The target is a hemerythrin-like domain-containing protein from Ahniella affigens.

Target sequence: MLRSACEVDAMSDLVWTQDLSVGIEAIDRQHRMLIDAINDLQASAGGTNRLLTSTVLKKLVAYVTLHFTFEEALMQCHSYDGLSEHRHDHGHFRNQIAGFQRRYEGGDSSVVNELAAFLKAWLRDHIMVEDKRYGIDLRAKGVC

Starting minibinder: SNKIKLDEEVLEMLAATIKQIIKDFRDDDDGDDDDDFEWLKDFLKQFLDDDDFRKLLELFKELT

This is the structural model for those sequences.
Amino acid sequence: MLRSACEVDAMSDLVWTQDLSVGIEAIDRQHRMLIDAINDLQASAGGTNRLLTSTVLKKLVAYVTLHFTFEEALMQCHSYDGLSEHRHDHGHFRNQIAGFQRRYEGGDSSVVNELAAFLKAWLRDHIMVEDKRYGIDLRAKGVC
Amino acid sequence: SNKIKLDEEVLEMLAATIKQIIKDFRDDDDGDDDDDFEWLKDFLKQFLDDDDFRKLLELFKELT
């Protein structure tokens, strides 16, 4: 089952591989940094330092927000036809993250592992489908 | 170098987003000593060339 394979990988680090490349250096660098941030979040859940985990989570959210701003601006500046749909998917993802944050702030520390698994699965799928799609268009326009 | 040259509209959007991120961090009052935001600058430097990073900082100063 595809769900089972994804769940088995949820407890291990997400690892950058070349098949995740969108072919745009700035985007690939940001994706690598997001991967590192997600792995840091998961590692923090194994410790007892609540302040560290909260800080790591807030930094991750900041990185995601900047990354989405950069992607959407790049798509807009180069007139990518799929921008509205991509922006909608980003909005949906942000809503899901906000839900996890509310649970965490409400005292549910167990949510951190759940969130890390969600982030890994979502990011890999988003890159492999939606980000590569705009990557093809933008590269044809000379963006690398 | 090989980094994307960004037009001013992109940099303005980034500057506005950074302003909101910093505001959100300061409003949370969580006692974290990361309020110098070097981690955020380090993130930006990974994908902005030196010229765009300087322009972004100038735009951010204008917003504050």

All structures and outcomes here are computed predictions, judged at the binding interface rather than measured.

The first design changes N to A at position 2, I to V at position 4 and L to F at position 14. Binder loop residues N2 and I4 touch target E25 and target I24/A26, respectively, while L14, in helix 1, lies against target T69 and F70. This variant's predicted affinity decreases. A2 has no steady partner, V4 meets target A26 and F70, and F14 adds target L66. Binder E9 loses its hydrogen bond to target Q76, so the larger ring may be nudging helix 1.

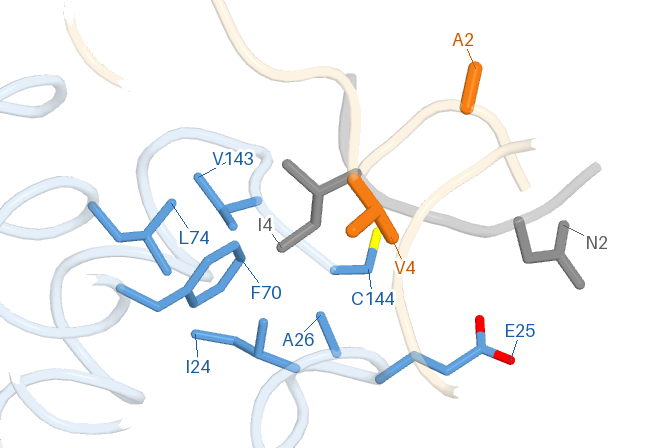
I to V at position 4 and N to A at position 2 near target I24, E25, A26 and F70, with old side chains gray, new ones orange and target residues blue. These views use one predicted model apiece and draw its polar contacts as dashes; a bond that most other predictions lack is treated as absent in the text.

The next design, again from the starting sequence, changes I to T at position 4, L to M at position 14 and F to D at position 47. Besides the I4 and L14 sites, this involves helix 2, where F47 rests on target A26, Q30 and F70. The predicted affinity conferred by these edits trails far behind that of the best design so far. The binder cannot be placed reliably. Putting a charge where a ring meets target F70 is a plausible cause.

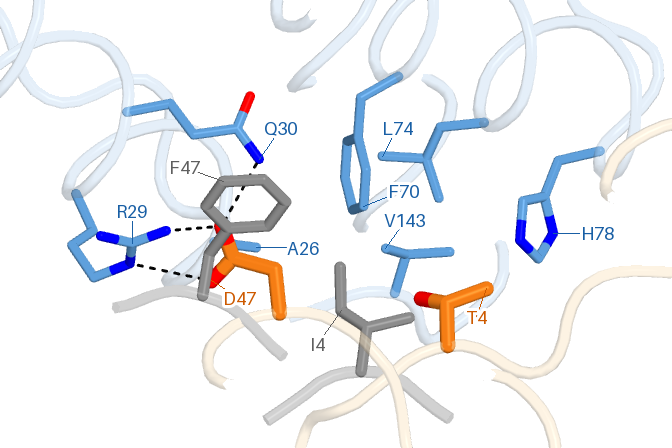
F to D at position 47 and I to T at position 4, with target A26, R29, Q30 and F70.

Another design changes I to W at position 21, F to N at position 25 and D to E at position 34. In helix 1, I21 touches target A62 and L66, and F25 touches target K58 and K59; D34 has no steady partner. Seemingly, the variant's modelled affinity is much lower. No dependable binding arrangement emerges. Tryptophan may crowd its site, while asparagine offers the lysines' carbon chains little nonpolar surface.

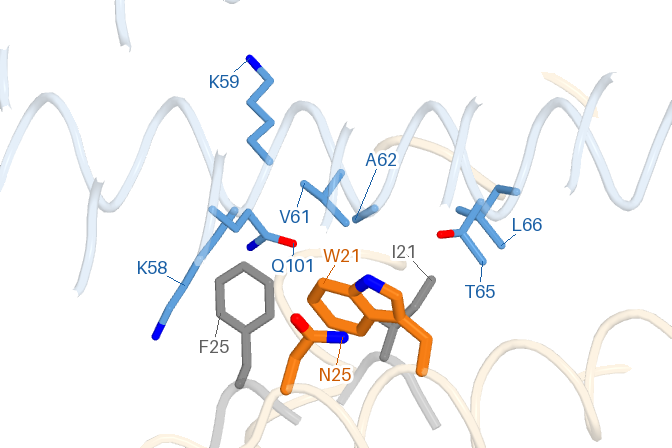
I to W at position 21 and F to N at position 25, with target K58, K59, A62 and L66.

Next come I to Q at position 4, L to D at position 6 and L to Y at position 14. Binder I4 touches target I24 and A26, and both leucines touch target F70. Predicted binding worsens sharply. Q4 has no steady contact, D6 only grazes target H78, and E9 loses its bond to target Q76. Y14 hydrogen-bonds to the backbone of target L66 but leaves T69. The new bond probably cannot repay the lost nonpolar contacts.

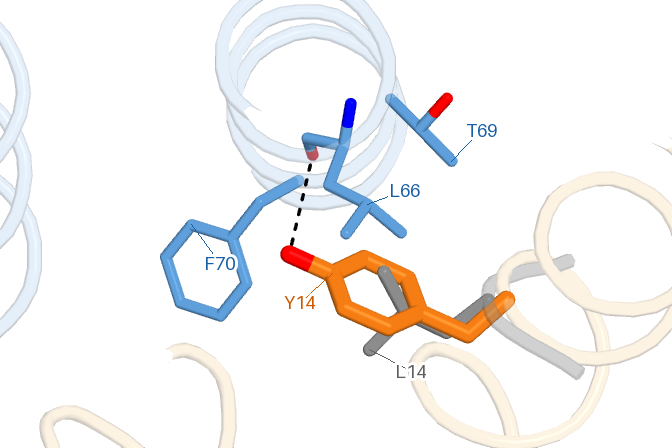
L to Y at position 14, with target L66, T69 and F70.

The following design changes L to K at position 6, D to T at position 28 and F to E at position 47. Binder L6 and F47 both touch target F70, and D28 forms a salt bridge with target K58. The variant's predicted affinity falls steeply. K6 bonds to the backbone of target C77, and T28 touches target K58 without a salt bridge. E47 pairs with target R29 and hydrogen-bonds to target Q30. These polar links may be poor substitutes for nonpolar burial, since charged groups are costly to strip of water.

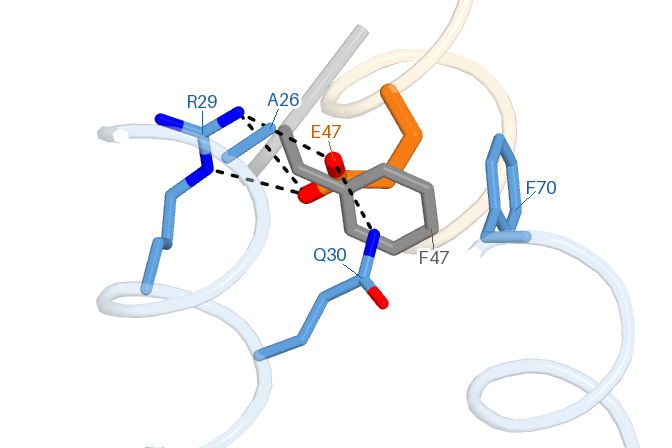
F to E at position 47, with target A26, R29, Q30 and F70.

A further design changes N to Q at position 2, I to L at position 21 and F to L at position 43. Binder N2 touches target E25, I21 touches target A62 and L66, and F43, in helix 2, covers target M33, Y63 and L66. The computed affinity trails that of the best design so far. Q2 moves to target C144, L21 adds target T65, and L43 keeps the ring's partners. The contacts give no clear explanation, though leucine may fill the F43 site less fully.

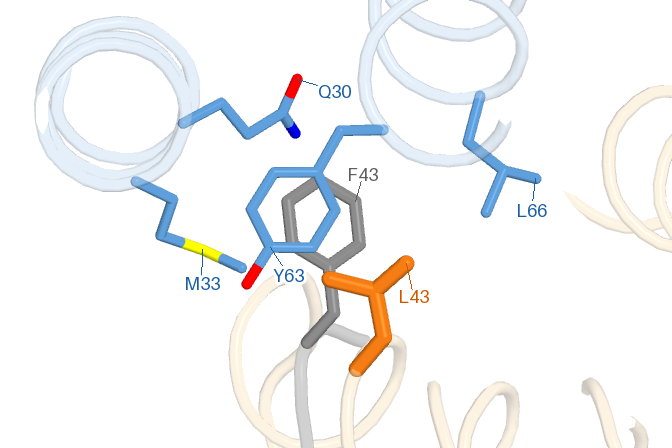
F to L at position 43, with target Q30, M33, Y63 and L66.

The next edits are L to K at position 6, L to R at position 14 and F to Y at position 47. All three original residues touch target F70. The variant's predicted affinity appears much lower. Its position on the target is uncertain, perhaps because charges and a hydroxyl are unwelcome around that nonpolar ring.

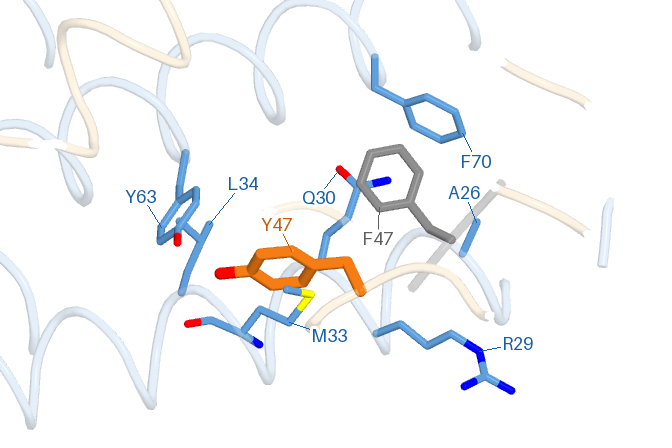
F to Y at position 47, overlaid on the earlier design's pose, with target A26, R29, Q30 and F70.

Another design changes L to Q at position 6, D to N at position 29 and W to M at position 39. Binder L6 touches target F70, loop residue D29 has no steady partner, and W39, in helix 2, lies on target K59, A62 and Y63. Predicted binding improves. Q6 still touches target F70, and N29 remains free. M39 keeps target K59 and gains a backbone hydrogen bond with target Y63. Binder V10 now reaches target F70, and binder D36 forms a salt bridge with target K58. The slimmer methionine may let the helices settle better, though no edit is tested alone. All three carry forward in the new best design so far.

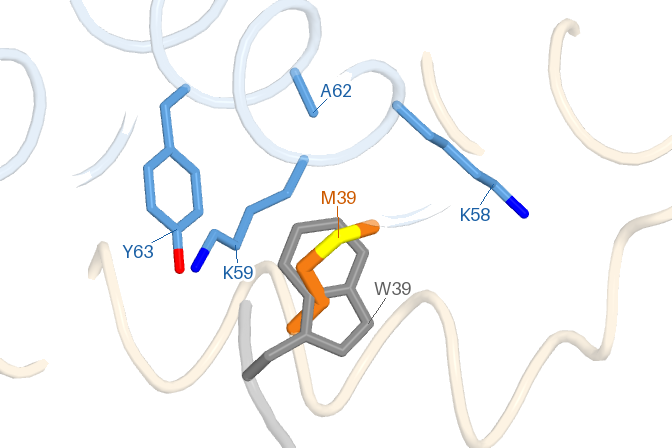
W to M at position 39, with target K58, K59, A62 and Y63.

On that base, the next design changes E to R at position 9, L to S at position 14 and L to Q at position 40. Binder E9 hydrogen-bonds to target Q76 and touches C77, L14 meets target T69 and F70, and L40 meets target L66. The variant's predicted affinity drops greatly. The model finds no convincing placement. Making both leucines polar probably weakens the interface's hydrophobic center.

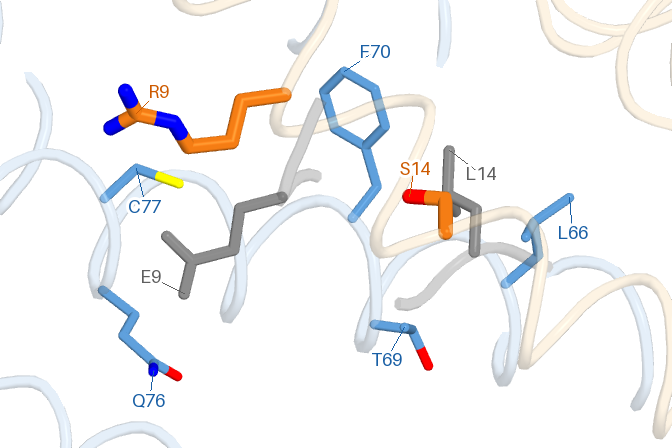
L to S at position 14 and E to R at position 9, with target T69, F70, Q76 and C77.

Next are M to I at position 13, L to R at position 14 and F to M at position 47. Binder M13 rests on target A73, while L14 and F47 share target F70. The expected affinity falls far short of that of the best design so far. The binding geometry is unresolved. Arginine may again be unsuitable beside target F70, and methionine lacks phenylalanine's flat face.

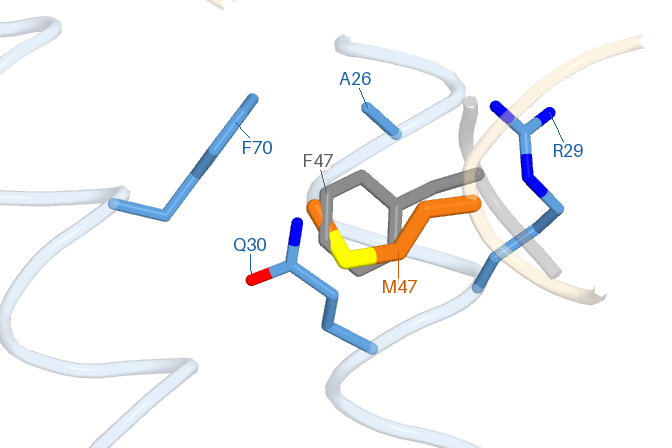
F to M at position 47, with target A26, R29, Q30 and F70.

The following design changes Q to W at position 6, T to E at position 17 and F to W at position 47. Binder Q6 and F47 touch target F70, while T17 sits against target T65, L66 and T69, hydrogen-bonding to the last. Seemingly, the modelled affinity is far lower. The binder shifts: W6 spreads over target F70, A73 and L74, and W47 reaches target M33, L66 and H67. E17 only brushes threonine's former partners. The bulky rings may gain their contacts by displacing helix 1, where the charged E17 likely fits poorly.

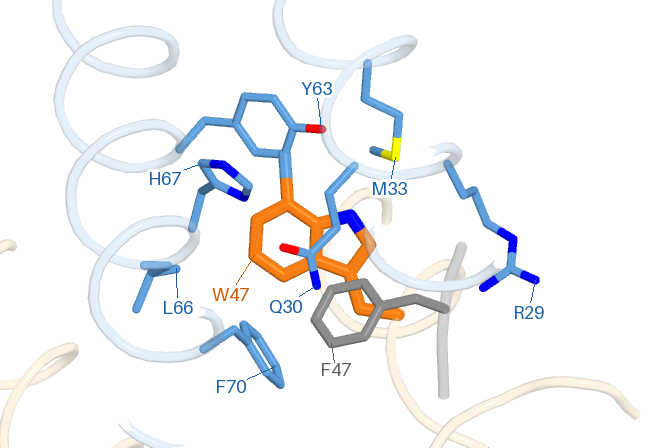
F to W at position 47, with target Q30, M33, L66, H67 and F70.

Another design changes D to L at position 30, F to L at position 43 and F to Y at position 47. Binder D30 grazes target K58, F43 now spans target Q30, M33, Y63, L66 and H67, and F47 meets target A26, Q30 and F70. Predicted binding worsens greatly. L30 makes a backbone hydrogen bond with target K58 and touches E105, but L43 retains only target Y63, and Y47 leaves target F70. The two phenylalanines probably seat helix 2 together.

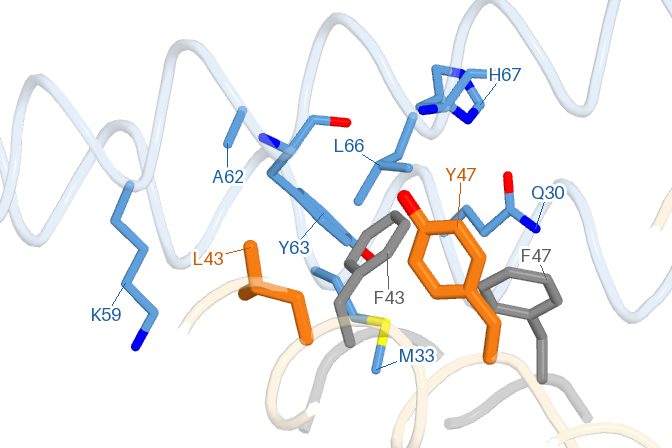
F to Y at position 47 and F to L at position 43, with target Q30, M33, Y63 and L66.

Then come T to L at position 17, D to Y at position 36 and Q to Y at position 46. Binder T17 hydrogen-bonds to target T69, D36 pairs with target K58, and Q46 touches target M33 and makes a backbone hydrogen bond with R29. The variant's predicted affinity decreases markedly. No trustworthy complex results. Leucine cannot supply threonine's hydrogen bond, nor tyrosine the salt bridge, and either loss could matter.

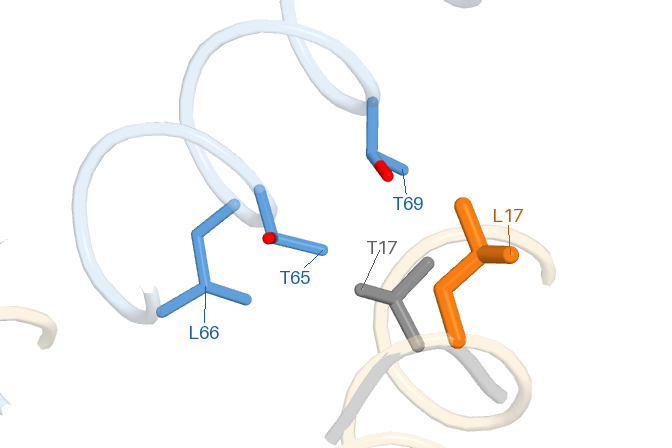
T to L at position 17, overlaid on the earlier design's pose, with target T65, L66 and T69.

The next design changes I to L at position 21, D to Y at position 36 and L to A at position 48. Binder I21 touches target A62, T65 and L66, D36 pairs with target K58, and L48 has no steady partner. The computed affinity lags far behind that of the best design so far. L21 loses target A62, which Y36 now touches, and A48 remains free. The M39 bond to target Y63 also disappears. Trading the salt bridge for a bulky ring may unsettle this end of the interface.

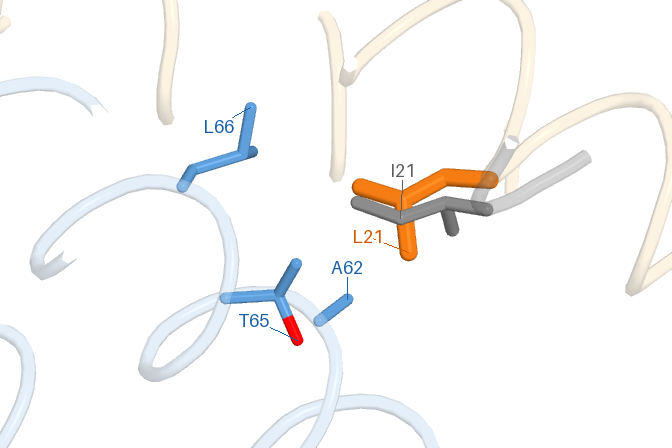
I to L at position 21, with target A62, T65 and L66.

A further design changes M to Y at position 39, D to I at position 42 and F to L at position 47. Binder M39 engages target K59 and Y63, D42 skims target M33 and Y63, and F47 meets target A26, Q30 and F70. The predicted affinity seems much lower. Y39 bonds to the backbone of target K59 but loses Y63, I42 has no steady contact, and L47 keeps only target Q30. Leucine may be too short to reach target F70.

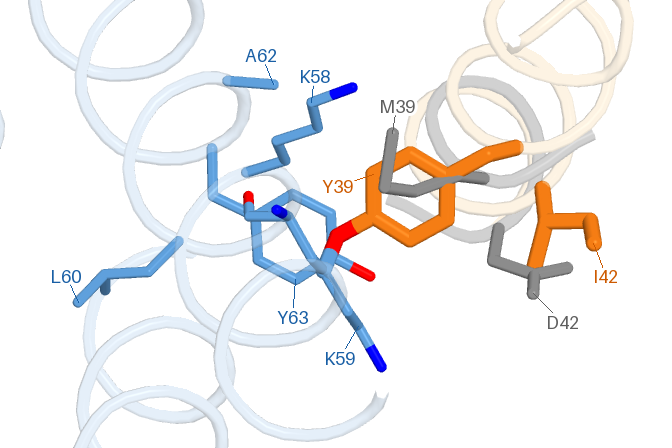
M to Y at position 39 and D to I at position 42, with target K58, K59, A62 and Y63.

The next edits are M to Q at position 13, I to L at position 21 and L to M at position 57. Binder M13 touches target A73, I21 touches target A62, T65 and L66, and L57, in helix 3, has no steady target contact. Predicted binding improves. Q13 keeps target A73 and hydrogen-bonds to target Q76, replacing the bond from E9. L21 keeps isoleucine's partners, M57 stays free, and F47 gains target R29. Glutamine plausibly suits this polar edge, although its effect is not isolated. L21 also appears in two weaker designs, so it may simply be tolerated. All three edits are kept.

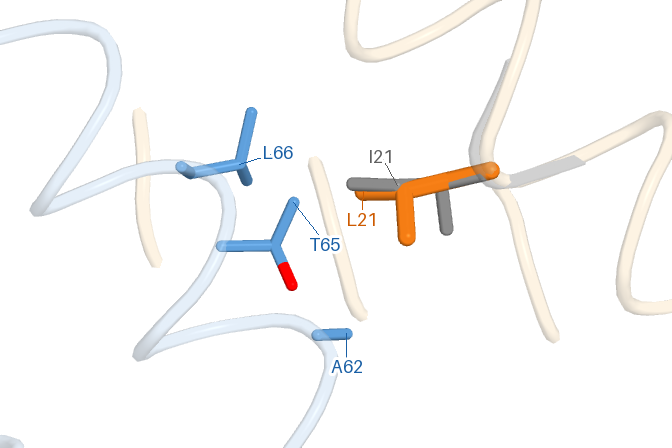
I to L at position 21, with target A62, T65 and L66.

This design is the best overall, with a confidently modelled interface and much stronger predicted binding than the start. It carries Q6, Q13, L21, N29, M39 and M57.

Final sequence: SNKIKQDEEVLEQLAATIKQLIKDFRDDNDGDDDDDFEMLKDFLKQFLDDDDFRKLMELFKELT

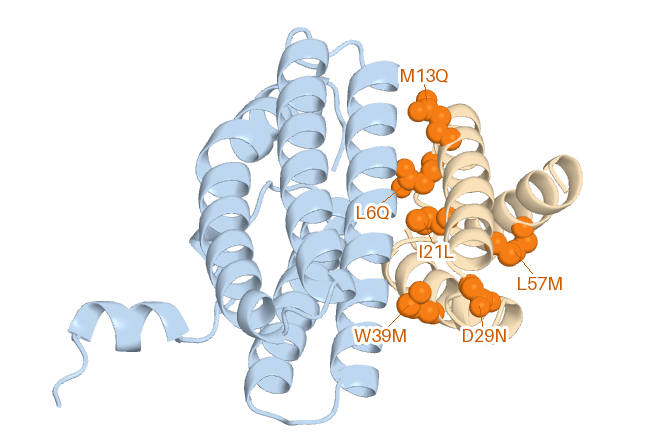
The final complex, with the target pale blue, the binder pale orange and side chains that differ from the start as orange spheres.

The predictions favor a binder that covers target L66 and F70 with closely fitting nonpolar side chains. Binder L14 and F47 flank target F70, F43 spans the patch from target M33 to H67, and L21, L40 and L44 surround target L66. Every design replacing L14, F43 or F47 fares worse, even with similar residues, although always alongside other edits. Position 17 appears to suit a small hydroxyl-bearing side chain facing target T69, and position 39 a flexible methionine near target K59 and Y63.

Around that center, the favored design has neutral glutamine at positions 6 and 13, the latter bonding to target Q76, and an acid at position 36 for target K58. The predictions argue against charges near target F70, bulkier rings in the center, and giving up nonpolar fit merely to gain a hydrogen bond.